Nanobody substitutions against Streptacidiphilus 4a-hydroxytetrahydrobiopterin dehydratase

The target was 4a-hydroxytetrahydrobiopterin dehydratase from Streptacidiphilus, or possibly one domain of it. The binder was a nanobody (VHH) of 115 residues.

Target sequence: MMREPLADAAVTQGLASAPGWSREGDSLVAAYKPGRDRVLAFYTALAALEDELNHHATVTILYGSVALRVNTHDAGDRITATDLRFAERVAALAKDLDVPNT

Starting binder sequence: EVQLVESGGGLVQTGDSLRLSCAASGSKYEILNMAWFRQAPGKQRELVARVIFLNDITYADFAKVRFTISRDTAKQTVYLQMSSLRPEDTAVYYCAVSLLGLEYWGQGTQVTVSS

This is the structural model for those sequences.
Amino acid sequence: MMREPLADAAVTQGLASAPGWSREGDSLVAAYKPGRDRVLAFYTALAALEDELNHHATVTILYGSVALRVNTHDAGDRITATDLRFAERVAALAKDLDVPNT
Amino acid sequence: EVQLVESGGGLVQTGDSLRLSCAASGSKYEILNMAWFRQAPGKQRELVARVIFLNDITYADFAKVRFTISRDTAKQTVYLQMSSLRPEDTAVYYCAVSLLGLEYWGQGTQVTVSS
């Protein structure tokens, strides 16, 4: 898949397939609330997904919450189709583990 | 590629017990979402029970009292212990797992409960 920056309309349209994700500047962002007792297991699954996709977000863990910010560095730190695919896959992972958005 | 093999189905009498097994293979990652579904003739497939993470379990209302889901993480295997079986439990039982947001299904095992 090409790593070209997406037009604003394409980002907006692509986010329809990634519930719980939104745009913040040149990044896609989401926050999840697995809870303190599940946060390590959730992050472990998230990290495995990042490695499988070879695409990694900035991940902030605060107690029982996990916040993600992603874009594509080699596309000038802009949003690409790869970022939208990543967001969609993370949303599916969270849904399957009953991990709600913040 | 994840493959699922169900076993343990068969023909039993009302009131009997039966234990279903589903072994997952082909994943280099731990599977954190494992479930049993069933489909009776002419009906839609329905959830029976699901376990996520270590031991976060959900049962369908019809299964809460009589069925127990469990897993062996070392064997990547999920079980369904069915007790006090009734004719309405007759169905094909399917194993399903979710791995990294992707869903995988077994071919199913038939359970038939006679009067």

The site on the target was mostly helical. One stretch supplied R38, A41, F42, A45, A48, L49 and E52, and another supplied R89, A92, L93, K95, D96 and L97, followed by the loop residues D98 and V99. Numbering runs sequentially along each chain and follows no antibody scheme. All structures and outcomes here were computed predictions, and none was checked by experiment.

In CDR1 of the starting binder, Y29 lay against target A48 and E52 and hydrogen-bonded to the latter, L32 touched target L97, and N33 hydrogen-bonded to the backbone of target D96. In CDR2, I52 met target L97 and D98, F53 sat among target R38, A41, L97 and V99, and D56 formed a salt bridge with target R38. In CDR3, S98 hydrogen-bonded to target D96, and L100 covered target A48, L49 and E52. Target R89 made a hydrogen bond to the backbone of binder L100 and rested against binder L102. Each design was made from the working design, meaning the best one so far, and was compared with it.

Design 1. F53I with L100V was worth a look because the pair severely impaired predicted binding. The binder could no longer be placed on the target with confidence, so there were no new contacts to read. Both substitutions put a smaller, β-branched side chain where a larger one had covered nonpolar target surface. Poorer packing was a plausible cause, but their effects could not be separated. The starting sequence remained the working design.

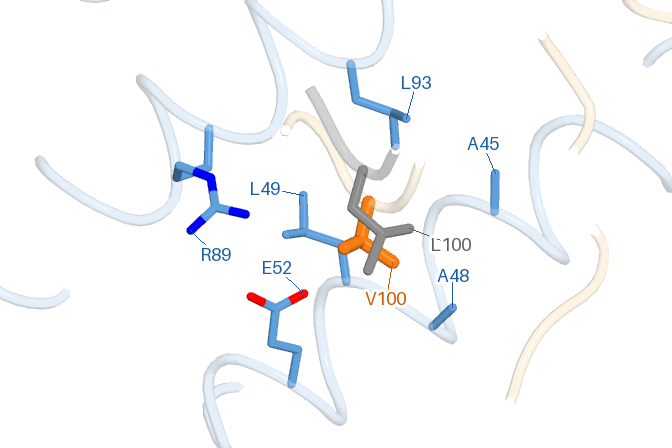
Binder L100V, with the old side chain in gray, the new one in orange, and target A45, A48, L49, E52, R89 and L93 in blue. Here and below, any dashes link polar atoms that lie close in one sampled model; the text counts only contacts that most of the models share.

Design 2. Introducing D56L and L100S was predicted to lower binding sharply, and neither was kept. No reliable arrangement of the complex emerged. Leucine had no charge with which to maintain the salt bridge to target R38, and serine offered a small polar group in place of the hydrocarbon that had covered target A48 and L49. Either loss, or both, could have been responsible.

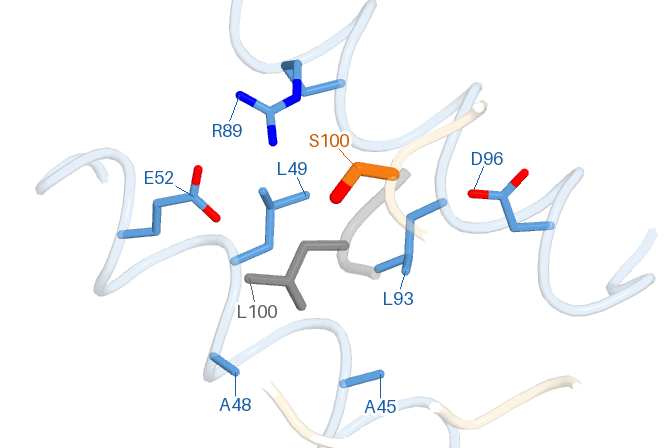
Binder L100S with target A45, A48, L49, E52, R89, L93 and D96.

Design 3. The K28T and F53M form of the binder gripped the target far less tightly in the prediction and was dropped. Binder K28 had only grazed target E52, whereas F53 had been well embedded in the interface. Trading its rigid ring for a flexible chain may have loosened the fit, but the binder's position was too uncertain to show this, and K28T may also have mattered.

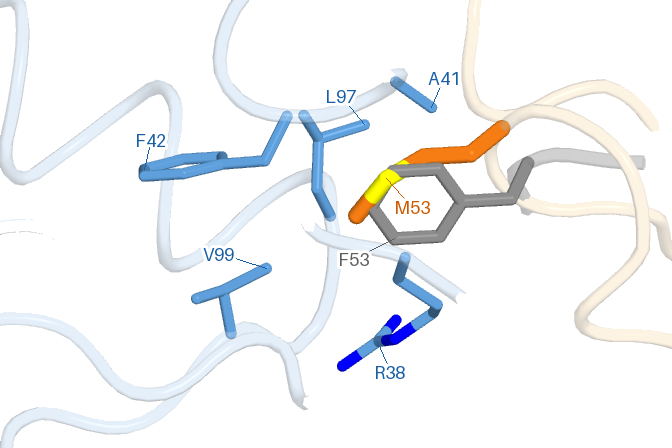
Binder F53M with target R38, A41, F42, L97 and V99.

Design 4. Introducing F53M and N55T into the binder decreased its predicted affinity, and the working design stood. M53 still lay against target R38, A41 and L97, and it reached F42 while losing V99. Binder position 55 made no lasting contact before or after, but binder D56 now sat near the like charge of target D98. That repulsion and the missing ring were both possible causes. The decline was milder than in design 3, which shared F53M, suggesting that the accompanying substitution mattered.

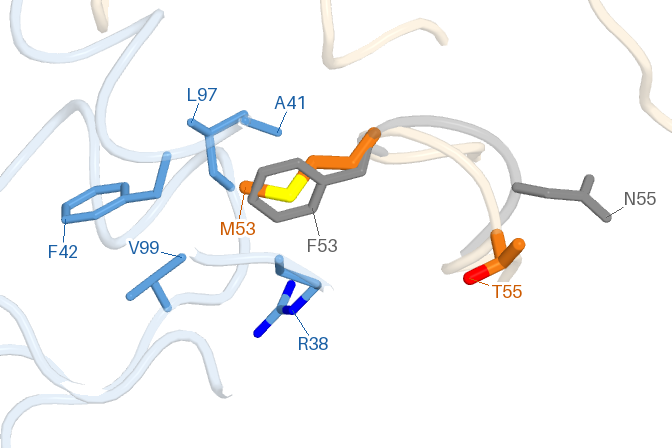
Binder F53M and N55T with target R38, A41, F42, L97 and V99.

Design 5. F53L was of interest because it impaired modelled binding on its own. Leucine retained the contacts with target R38, A41 and L97 but did not reach V99, and binder L32 came away from target L97. Hydrophobic character alone therefore seemed insufficient at this position, where the longer, flatter phenylalanine probably filled the space better. F53 was retained.

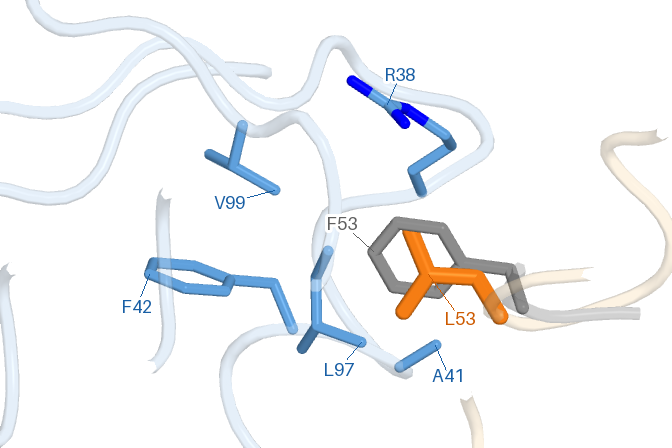
Binder F53L with target R38, A41, F42, L97 and V99.

Design 6. Introducing S98K and L100F lowered predicted binding, so both were set aside. K98 replaced the serine's hydrogen bond to target D96 with a salt bridge, and the backbone of binder G101 gained a hydrogen bond to the same aspartate. F100 preserved the leucine's contacts, but binder L102 lost its hold on target R89. The bulkier pair may have shifted CDR3 at a cost that the new polar contacts did not repay, although neither substitution could be singled out.

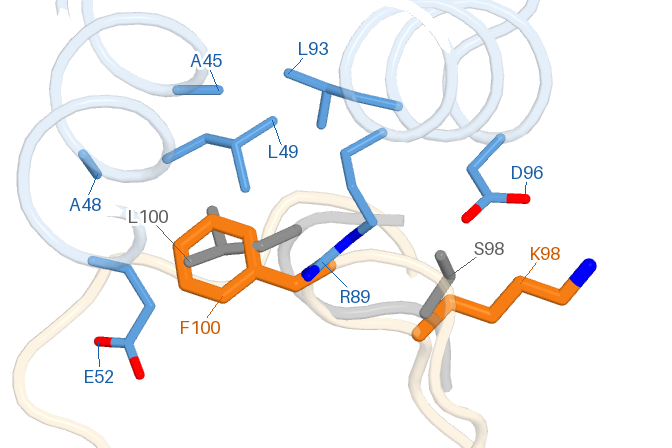
Binder L100F and S98K with target A45, A48, L49, E52, R89, L93 and D96.

Design 7. The D56E form of the binder was predicted to grip the target more tightly, and it became the working design. Aspartate and glutamate both formed a salt bridge with target R38, so the type of contact did not explain the gain. Glutamate is one methylene group longer, which may have let its carboxylate meet the arginine with less strain.

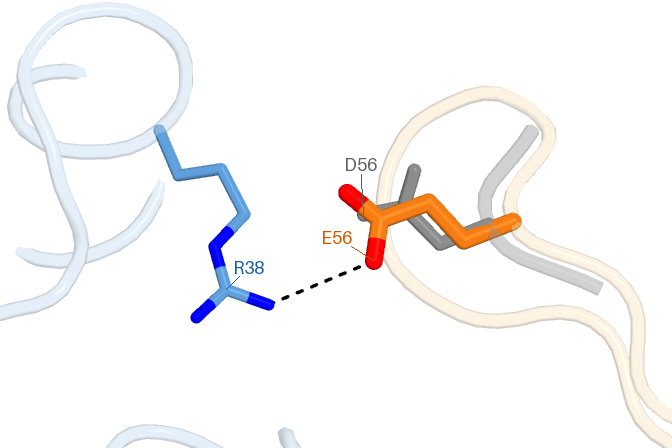
Binder D56E with target R38.

Design 8. Introducing N33R and F53Y into the binder decreased its computed affinity, and the pair was not carried forward. R33 kept the hydrogen bond to the backbone of target D96 and also leaned on that residue. In the working design, F53 touched target F42 as well as R38, A41, L97 and V99. Y53 lost F42 and V99 while gaining a hydrogen bond to the backbone of target L97. Satisfying the hydroxyl may have drawn the ring out of its nonpolar seat, though the arginine could also have contributed.

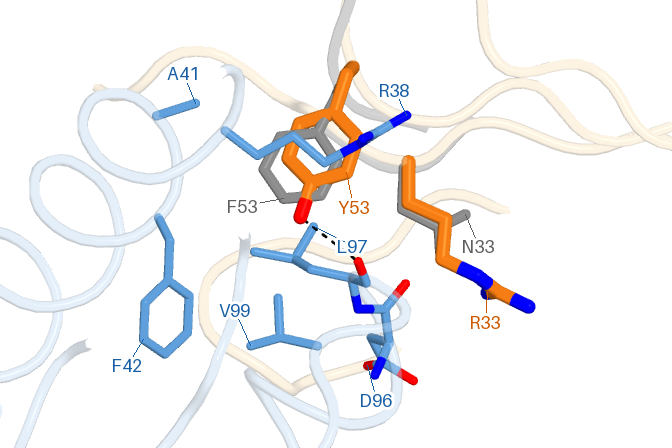
Binder F53Y and N33R with target R38, A41, F42, D96, L97 and V99.

Design 9. F53V merited a look because it greatly impaired predicted binding. Valine only brushed target R38, A41 and L97 and fell short of F42 and V99. Binder I52 lost its contacts with target L97 and D98, while binder L54 came to rest on target R38. The short, branched side chain apparently left a gap that disturbed the neighboring part of CDR2. The working design was unchanged.

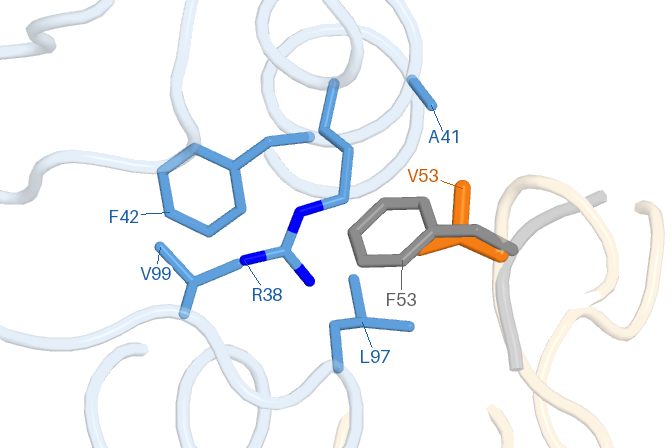
Binder F53V with target R38, A41, F42, L97 and V99.

Design 10. Introducing L102R was predicted to lower binding, and leucine stayed. The new arginine still lay against target R89, as the leucine had, but it brought a positive charge close to that residue's own. Repulsion was the likely penalty, one that an uncharged side chain avoided.

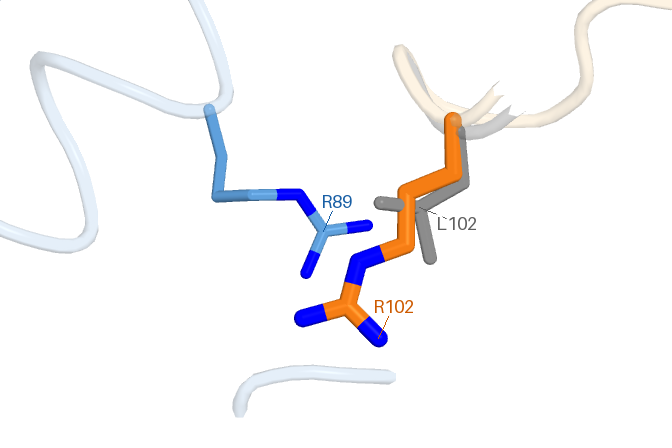
Binder L102R with target R89.

Design 11. The S98F form of the binder gripped the target about as tightly in the prediction and was not adopted. Phenylalanine stayed in contact with target D96 but could not make the serine's hydrogen bond. Elsewhere, binder R50 gained a salt bridge with target D98. The loss and gain may have cancelled, or the hydrogen bond may have contributed little.

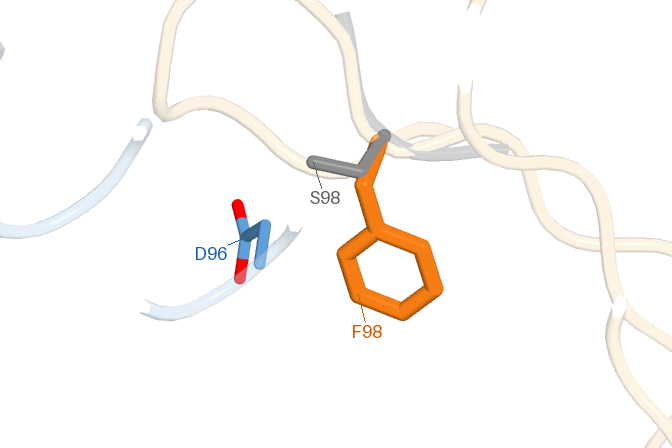
Binder S98F with target D96.

Design 12. Introducing F53V and E56Y into the binder greatly decreased its predicted affinity, and both were discarded. The complex had no trustworthy geometry. The pair removed both the ring that had lain against target R38 and the acid that had paired with it. F53V alone had caused a large decline in design 9, so the separate effect of E56Y could not be judged.

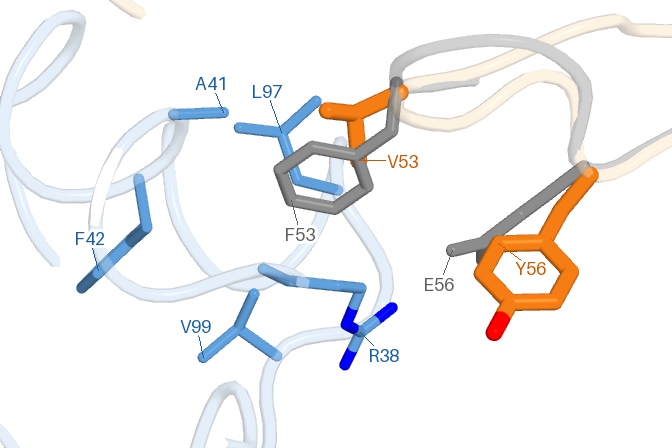
Binder F53V and E56Y, laid onto the earlier design's pose, with target R38, A41, F42, L97 and V99.

Design 13. Y29Q was worth noting because it impaired modelled binding. Glutamine still touched target A48 but lost the tyrosine's packing and hydrogen bond with target E52. Binder L100 also left target E52 and met target A45. One possible reading was that a flexible amide sat less well against this helix than a flat ring did, though the contacts did not establish which difference mattered. The substitution was not kept.

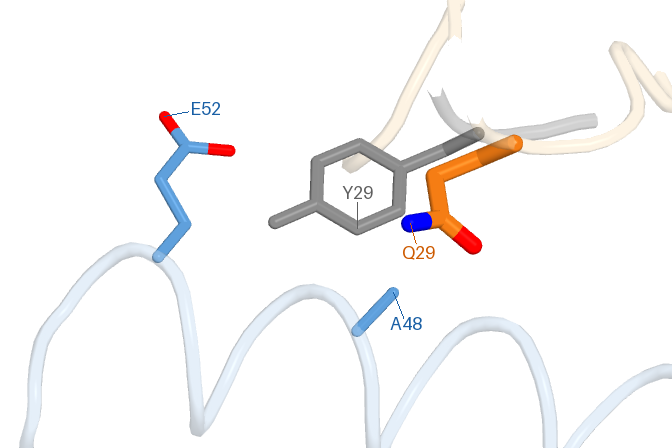
Binder Y29Q with target A48 and E52.

Design 14. Introducing L54E and S98F raised predicted binding, and both joined D56E in the working design. As in design 11, F98 rested on target D96 without a hydrogen bond, and binder R50 paired with target D98. Since S98F alone had been about neutral, the gain pointed to L54E, at least in the presence of F98. Binder position 54 had no persistent target contact before or after, so the contacts did not explain it. Glutamate may have suited an exposed position better, or felt a distant attraction to target R38.

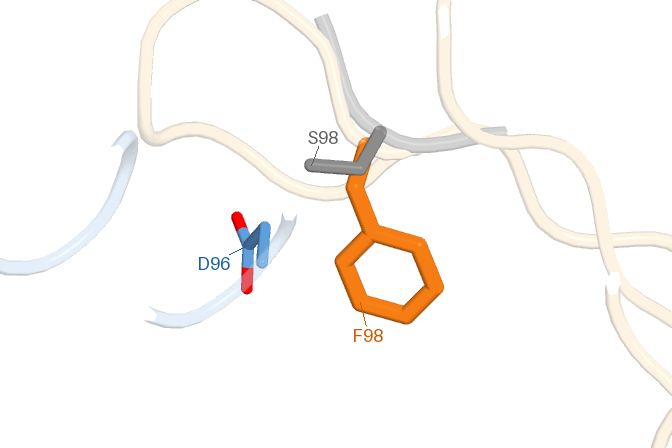
Binder S98F with target D96.

Design 15. The G101P form of the binder was predicted to grip the target far less tightly and was dropped. Glycine had lightly skimmed target R89, A92, L93 and D96, whereas the proline variant could not be positioned reliably. Proline adds bulk, restricts the backbone and removes its amide hydrogen, any of which could have spoiled the fit of CDR3 so close to the helix.

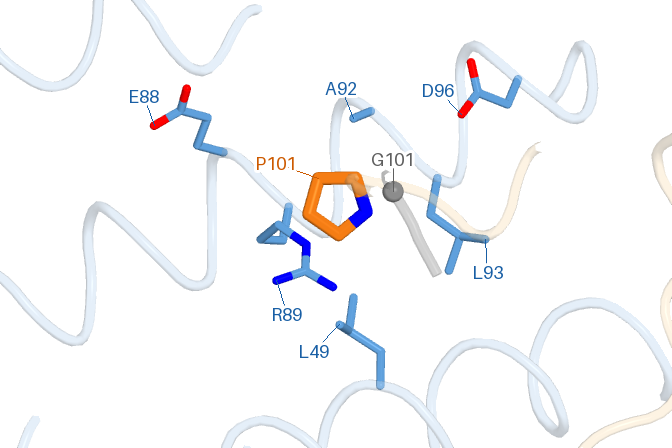
Binder G101P, laid onto the earlier design's pose, with target L49, E88, R89, A92, L93 and D96.

Design 16. Introducing Y29H and N33S into the binder increased its predicted affinity, and both were carried forward. H29 lay against target A48 but gave up the contacts with target E52, as did binder L100. S33 preserved the hydrogen bond to the backbone of target D96. The same E52 contacts had disappeared in design 13, with the opposite outcome, so they did not appear decisive. Keeping a ring at binder position 29 or shortening position 33 may have helped, but no new contact explained the gain and neither substitution was tried alone.

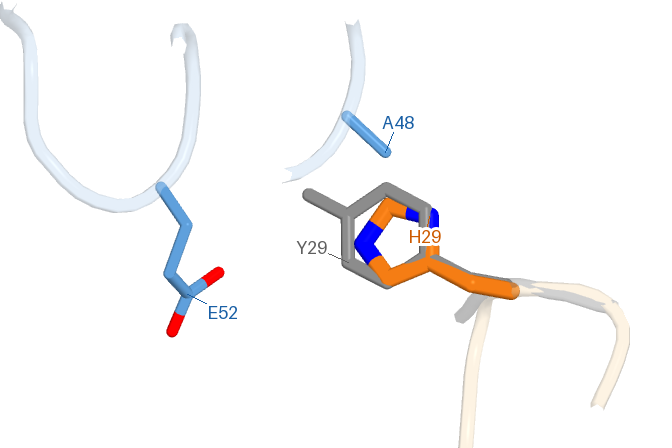
Binder Y29H with target A48 and E52.

Design 16 was the best overall, carrying Y29H, N33S, L54E, D56E and S98F. Its predicted binding was far better than that of the starting binder, and its interface was modelled with confidence.

Final binder sequence: EVQLVESGGGLVQTGDSLRLSCAASGSKHEILSMAWFRQAPGKQRELVARVIFENEITYADFAKVRFTISRDTAKQTVYLQMSSLRPEDTAVYYCAVFLLGLEYWGQGTQVTVSS

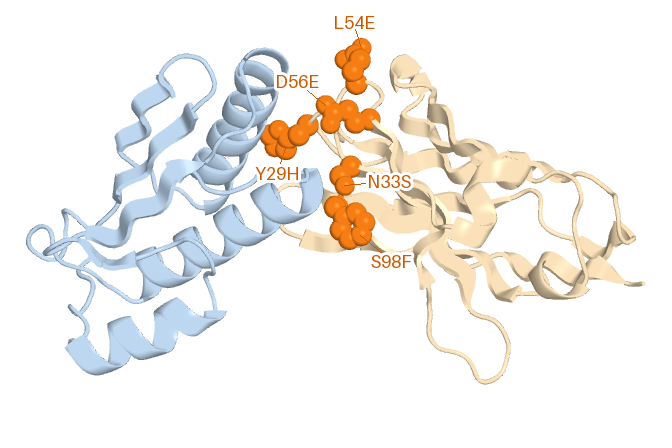
The whole final complex, with the target in pale blue, the binder in pale orange and the side chains that differ from the start as orange spheres.

The predictions favored a binder that covered the site's nonpolar surface and complemented the charges around it. The clearest preference was for phenylalanine at binder position 53, seated among target R38, A41, F42, L97 and V99, with binder L32 and I52 also covering target L97. Leucine at position 53 was worse and valine much worse. Binder L100 covered target A45, A48 and L49 while its backbone hydrogen-bonded to target R89. Every design that replaced it fared worse, although each also carried another substitution.

Among the charged binder positions, the predictions favored glutamate over aspartate at 56, opposite target R38, and glutamate over leucine at 54. Position 98 tolerated serine or phenylalanine against target D96, with phenylalanine accompanied by a salt bridge from binder R50 to target D98. Histidine at 29 and serine at 33 were favored as a pair. The changes to avoid were a smaller side chain at 53, glutamine at 29, proline at 101 and a positive charge at 102 beside target R89. Added hydrogen bonds or salt bridges did not improve predicted binding in the designs that also lost nonpolar packing.